The target, a transcriptional regulatory protein from Alphaproteobacteria, has this sequence: MPNQTRSIESSFAALSDPTRLAVIARLCAGPATVSDLARPFDMALPSFTQHLGVLEKAGLITSRRKGRARHVSLNSEALRAAEDWLAHARREWEARFDRFEAHLARTQQENEDD

The starting design is a 66-residue minibinder: HLSGLTKEERMELKLKIWFAEIAVPAAADKNIQDFRDGKISEKEFIRAMRELRRILRFLVYKLKQL

Co-folded model of the target and the binder:
């Protein structure tokens, strides 16, 4: 599934910045306005809005204007997809490590039988 | 360093652990290639692979606590 792999890669690339990671973490507690999300950061609003654009392009957030405020919500499905991918990858690597250790144990046992 | 975290702080830590977890397969692949290229010894390769497994298991343990 080439498109799914690129989507996951886009998600992790978007999350690799401390500002964007903190924004996602805050949105896990619920939706917020752009002003609310920007408040903890010492940066100009256009620079902060650029970060939101990266997250939205990656599909990790959605936004809607309600009145004079822009409300931002987490795309929980996209975040869960990234989490599921990591769980699968972790299981594959654990199996790989298990085979590696079994090989080493056989090699060590053969040497001791000498 | 556990019960005092807000929901936001727990999620931020979880996301950081995700990035550390992703680094493990990449580092393992690099170790394999370095061993094939003769850049590290067999002993160095085995030690590095075991350390990466220890790290992965620790990261999974930390994730389960969040």
């Amino acid at each position: 599934m080439p498109n799914q792999t690129r989507s996951i890669e886009s998600s992790f690339a978007a999350l690799s910045d401390p500002t964007r990671l903190a924004v996602i973490a805050r949105l896990c507690a619920g939706p917020a306005t752009v002003s609310d999300l920007a408040r903890p950061f010492d940066m100009a609003l256009p620079s902060f809005t650029q970060h939101l654009g990266v997250l939205e392009k990656a599909g990790l957030i959605t936004s809607r204007r309600k009145g004079r405020a822009r409300h931002v919500s987490l795309n929980s499905e996209a975040l869960r997809a990234a989490e599921d991918w990591l769980a699968h990858a972790r299981r594959e690597w654990e199996a790989r490590f298990d085979r590696f250790e079994a090989h080493l144990a056989r090699t060590q046992q053969e040497n001791e039988d000498d | 360093h556990l019960s005092g975290l807000t929901k936001e702080e727990r999620m931020e830590l979880k996301l950081k652990i995700w990035f550390a977890e992703i680094a493990v397969p990449a580092a393992a692949d690099k170790n394999i290639q370095d061993f094939r290229d003769g850049k590290i010894s067999e002993k160095e390769f085995i030690r590095a692979m075991r350390e990466l497994r220890r790290i992965l298991r620790f990261l999974v343990y930390k994730l389960k606590q969040l």

The site is a long, largely hydrophobic surface built from helices. Binder helix 1 lays L15, W18 and F19 against a patch that includes target F12, L21 and L86, then runs on toward target W93. Binder helix 2 covers target F97, F100 and L104, while its R50 and R53 form salt bridges with target E101 and D98, respectively.

All structures and binding effects here are predicted by computation, not measured in a laboratory. Each trial makes substitutions in the baseline, the best binder so far, and is judged against it.

In trial 1, R to Q at position 53 produces looser predicted binding than the baseline. Glutamine still lies against target F97 and adds a hydrogen bond to target W93, but the salt bridge to target D98 is gone. A neutral amide seems a poor replacement for that charge pair.

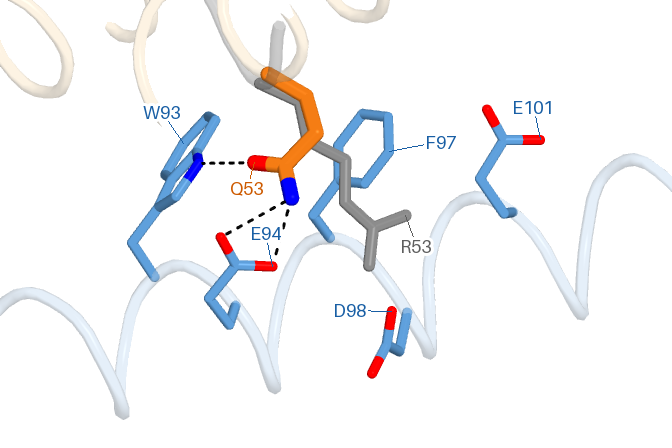
R to Q at position 53 near target W93, F97 and D98, with the old side chain gray, the new one orange and target residues blue. Each close-up shows one of several predicted models, with close polar atoms joined by dashes; the discussion ignores those that don't recur across predictions.

Trial 2 checks R to I at position 53 with R to Y at position 57 in silico, and the pair looks like a large downgrade. Binder R53 pairs with target D98 in the baseline, and R57 grazes it. The variant cannot be placed reliably, so its contacts are unknown. Removing both positive charges near an acidic residue is a plausible cause.

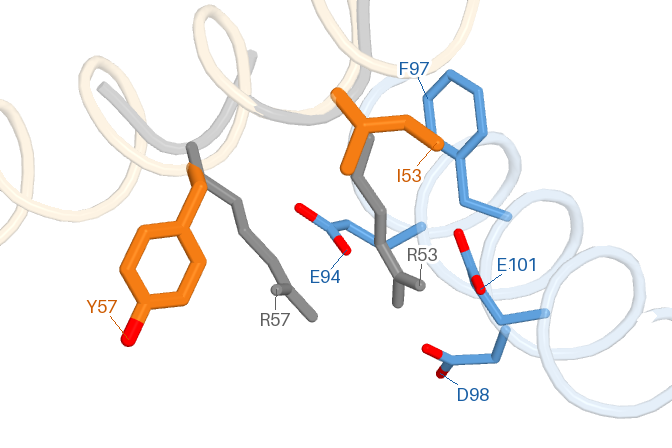
R to I at position 53 and R to Y at position 57, laid onto the baseline pose beside target E94, F97, D98 and E101.

Taken alone, F to H at position 45 in trial 3 is expected to bind the target more tightly. Either ring rests on target F100, so the contacts do not explain why the smaller, more polar one does better. H45 joins the baseline.

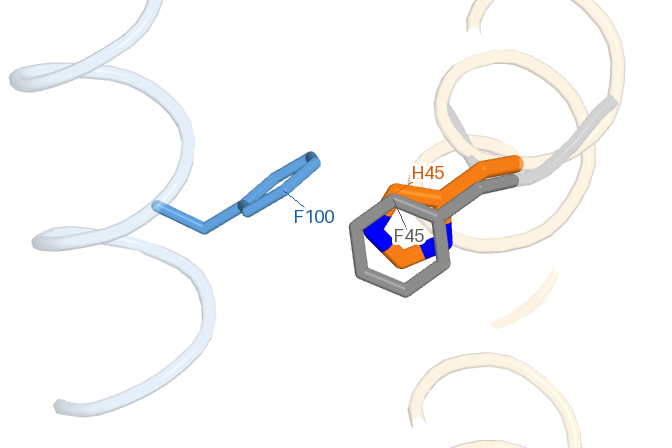
F to H at position 45, beside target F100.

In trial 4, as a result of N to S at position 31 and M to W at position 49, predicted affinity increases. Neither residue at 31 makes a lasting target contact. At 49, the broad indole keeps methionine's contacts with target F97 and F100 and also reaches target W93. That packing may help, but the trial does not separate the substitutions. Both are carried forward.

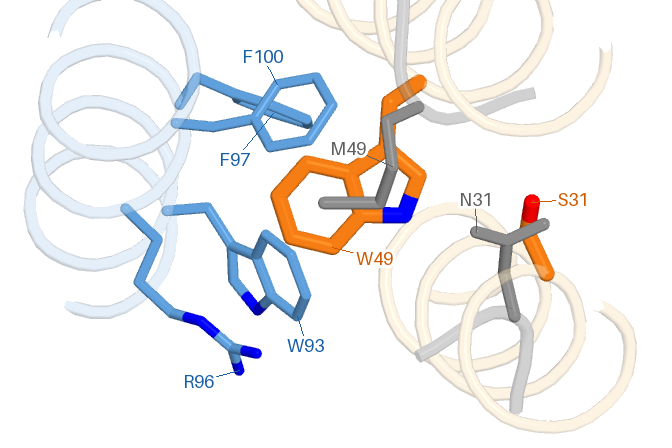
N to S at position 31 and M to W at position 49, with target W93, F97 and F100.

Trial 5, P to F at position 25, is a predicted improvement. Proline touches only target W93, whereas phenylalanine spans target A89, R90 and W93, and binder I22 now meets target L86. The gain may come from wider packing, from relieving helix 1 of a proline that interrupts backbone hydrogen bonding, or from both. F25 enters the baseline.

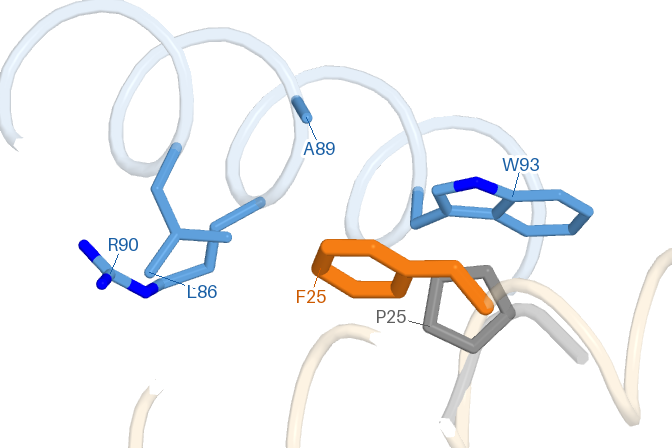
P to F at position 25, among target L86, A89, R90 and W93.

In trial 6, F to L at position 19 with E to L at position 21 produces predicted binding about equal to the baseline's. Leucine at 19 keeps target L15 and S16 but misses target F12 and L21. Leucine at 21 stays on target L86 without the salt bridge to target R90. New packing elsewhere, including binder I22 on target W85, may compensate. Neither substitution is kept.

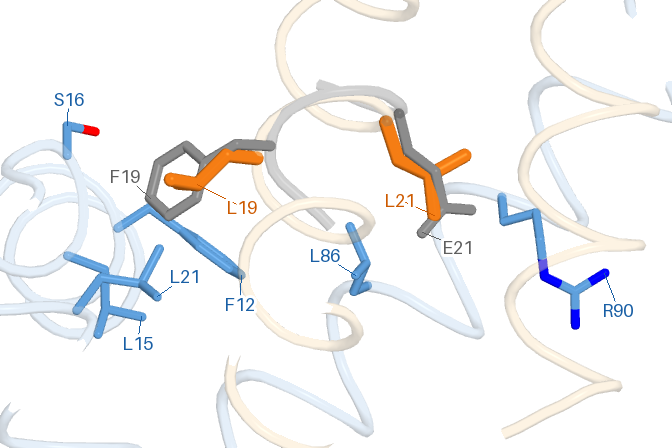
F to L at position 19 and E to L at position 21, with target F12, L15, S16, L21, L86 and R90.

Trial 7 models F to S at position 19 with F to V at position 25, and this looks like a large downgrade. Serine only brushes target L15, leaving the patch that phenylalanine covers. Valine retains target W93 but loses target A89 and R90. Both substitutions shrink the nonpolar contact surface, and this trial alone cannot divide the cost between them.

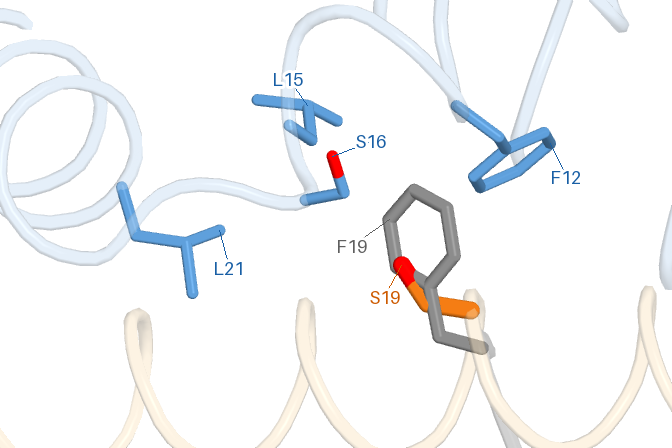
F to S at position 19, with target F12, L15, S16 and L21.

On its own, E to Q at position 21 in trial 8 is predicted to bind about as tightly as the baseline. Glutamine preserves the contact with target L86 and gives up the salt bridge to target R90, which suggests that this charge pair contributes little. The baseline keeps E21.

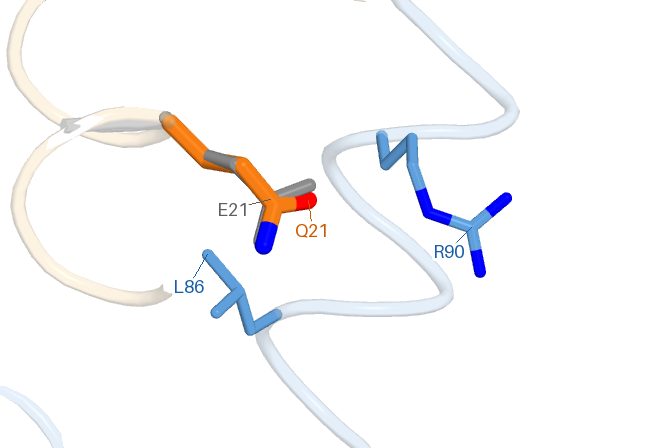
E to Q at position 21, beside target L86 and R90.

In trial 9, after W to M at position 49, computed affinity holds. Methionine still covers target F97 and F100, and although it loses target W93, binder I32 picks up that ring. Tryptophan thus appears dispensable in the present design, a reason for caution in crediting it with the gain in trial 4. A tie leaves W49 in place.

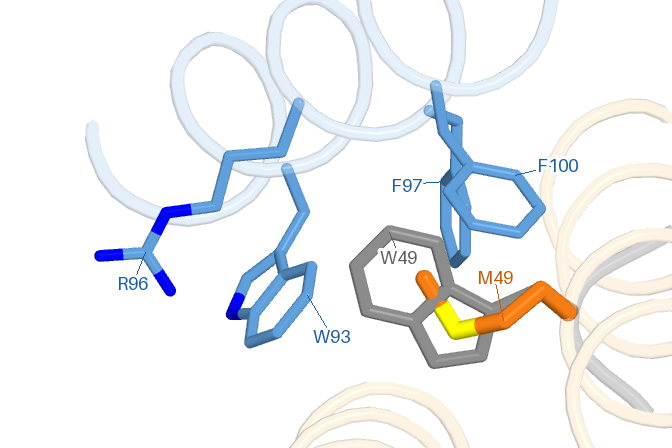
W to M at position 49, with target W93, F97 and F100.

Trial 10, H to S at position 1, is predicted to be a wash. This position lies in a loop at the binder's tip, where neither side chain engages the target consistently. The baseline is unchanged.

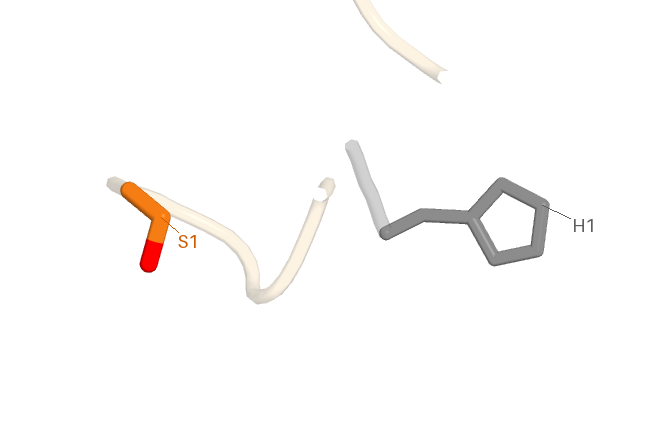
H to S at position 1, with the old binder laid onto the new pose and no target residue near enough to draw.

In trial 11, E to K at position 12 with L to D at position 52 gives roughly equivalent modelled binding. Lysine keeps glutamate's contact with target L21 but drops target A25. Aspartate sits against target F97, which the leucine only skims. Neither position forms a salt bridge before or after, which may be why the charge changes are tolerated. They are not adopted.

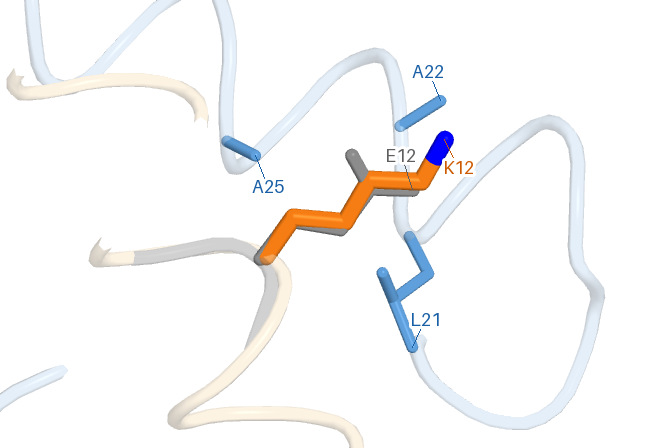
E to K at position 12, near target L21, A22 and A25.

Checked in silico in trial 12, I to L at position 46 with R to Y at position 53 looks like a downgrade. Leucine, like isoleucine, contacts target F100 and L104. Tyrosine lies against target F97 and E101 but offers target D98 a hydrogen bond in place of a salt bridge, and binder H45 loses target F100. The missing charge echoes trial 1, although the leucine could share the blame.

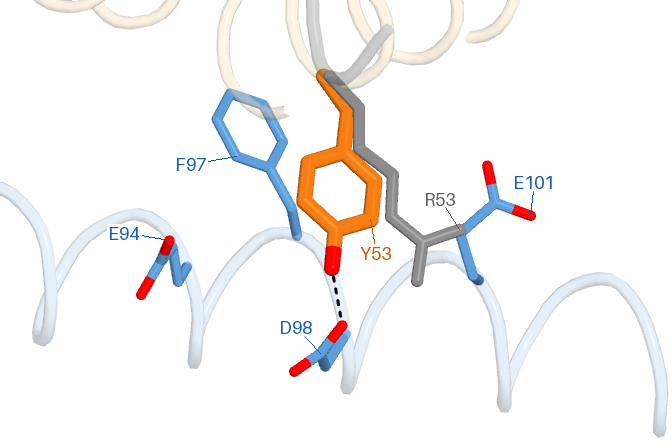
R to Y at position 53, with target F97, D98 and E101.

Taken alone, F to S at position 19 in trial 13 is expected to bind less tightly. Packing against target F12, L15, S16 and L21 dwindles to glancing contact with the two leucines. New salt bridges from binder R53 and R57 to target E94 apparently cannot make up for it. The loss is milder than in trial 7, suggesting that valine at 25 adds to the damage there.

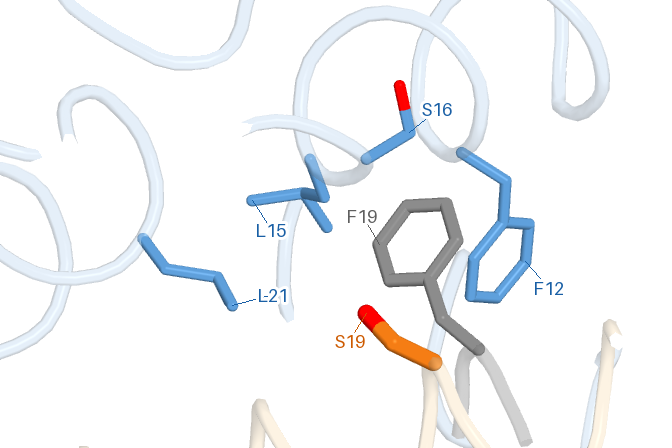
F to S at position 19, beside target F12, L15, S16 and L21.

In trial 14, as a result of A to W at position 28, predicted affinity falls sharply. Tryptophan adds target F100 to alanine's contacts with target W93 and F97. However, binder W49 leaves target W93 for target E101 and L104, and binder E21 loses target L86. The bulky ring probably crowds a close-fitting region, so extra contacts need not mean a better fit.

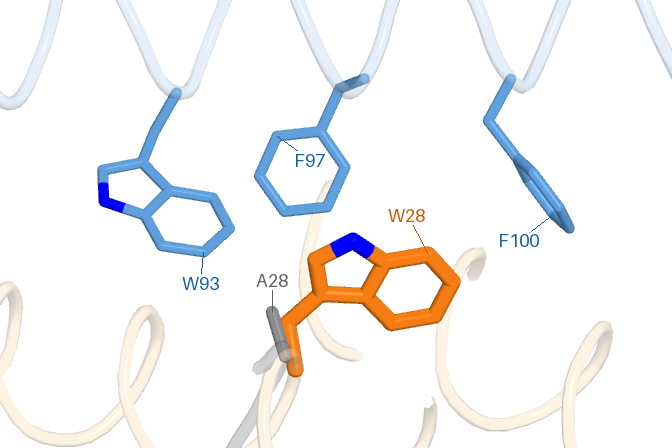
A to W at position 28, among target W93, F97 and F100.

Trial 15, M to E at position 11 with W to M at position 49, is a wash by prediction. Glutamate keeps the contacts with target A25 and C28, presumably through its methylene groups. As in trial 9, position 49 lets go of target W93 and binder I32 takes it up. The baseline stands.

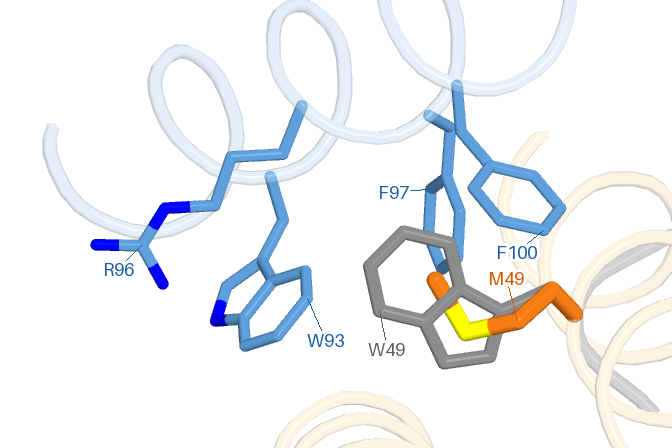
W to M at position 49, near target W93, R96, F97 and F100.

In trial 16, R to K at position 53 produces computed binding on a par with the baseline. Lysine preserves both the packing against target F97 and the salt bridge to target D98. Since every variant with a neutral residue here fares worse, positive charge appears to be what matters. R53 stays.

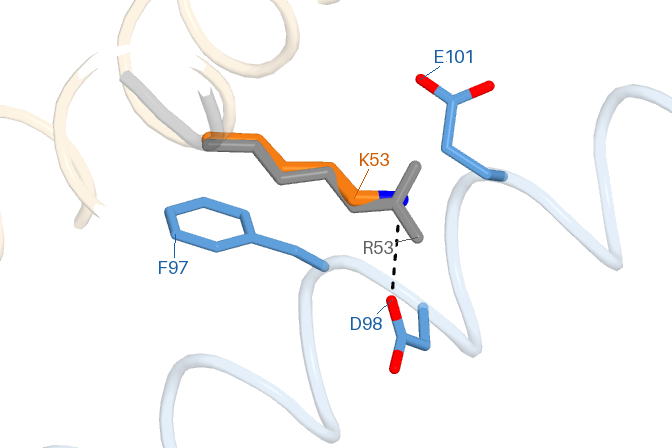
R to K at position 53, with target F97, D98 and E101.

Trial 17 tests E to W at position 12 in silico, and it looks like a wash. Tryptophan meets target L21 and A25, just as glutamate does, so its larger surface finds no new partner. It is not carried forward.

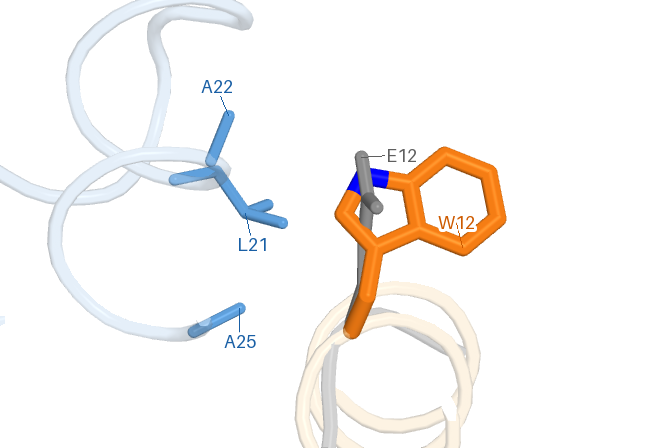
E to W at position 12, beside target L21, A22 and A25.

By itself, F to Y at position 19 in trial 18 is predicted to bind less tightly than the baseline. Tyrosine keeps only target S16, losing target F12, L15 and L21. Its hydroxyl is probably costly to bury among those nonpolar side chains and displaces the ring.

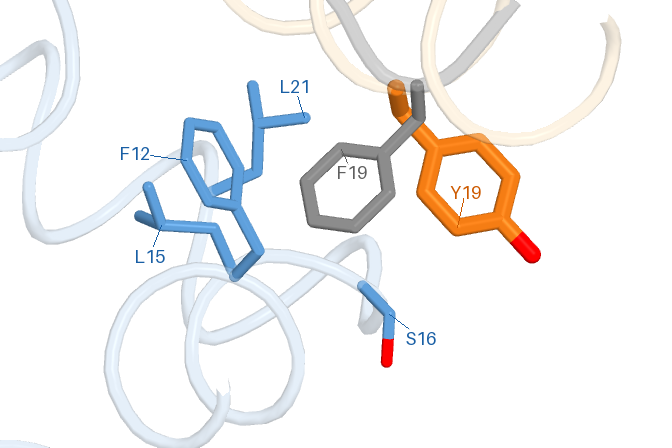
F to Y at position 19, with target F12, L15, S16 and L21.

The best design overall is the one reached in trial 5, carrying F25, S31, H45 and W49. It is predicted to bind far better than the start, and its interface is modelled with confidence.

Its sequence is: HLSGLTKEERMELKLKIWFAEIAVFAAADKSIQDFRDGKISEKEHIRAWRELRRILRFLVYKLKQL

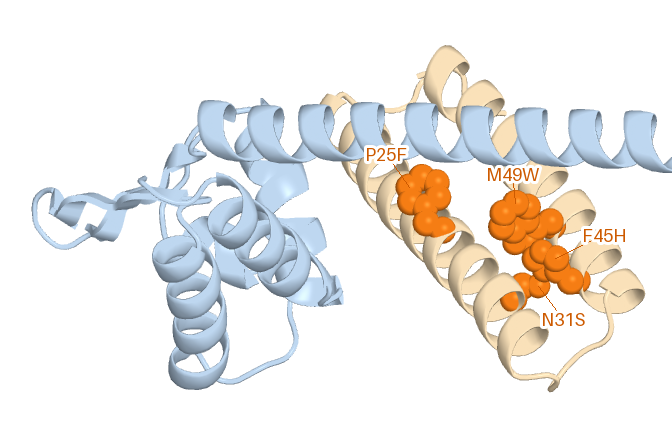
The final complex, with the target pale blue, the binder pale orange and the side chains that differ from the start as orange spheres.

Against this target, the predictions favor a hydrophobic face on binder helix 1. Position 19 suits phenylalanine against target F12, L15 and L21. Leucine is tolerated there in a paired substitution, while serine and tyrosine are best avoided. Position 25 favors phenylalanine over proline, and probably over valine, for covering target A89, R90 and W93. Nearby position 28 does much better with a small alanine than with tryptophan. Binder L15, W18 and I22 complete this face, though no trial varies them.

On binder helix 2, the predictions favor histidine over phenylalanine at 45, and either tryptophan or methionine at 49, against the target's aromatic rings. Charge matters selectively. Binder positions 11, 12, 21 and 52 tolerate the charge changes tried, but position 53 does best with arginine or lysine facing target D98, and a neutral side chain there is one to avoid.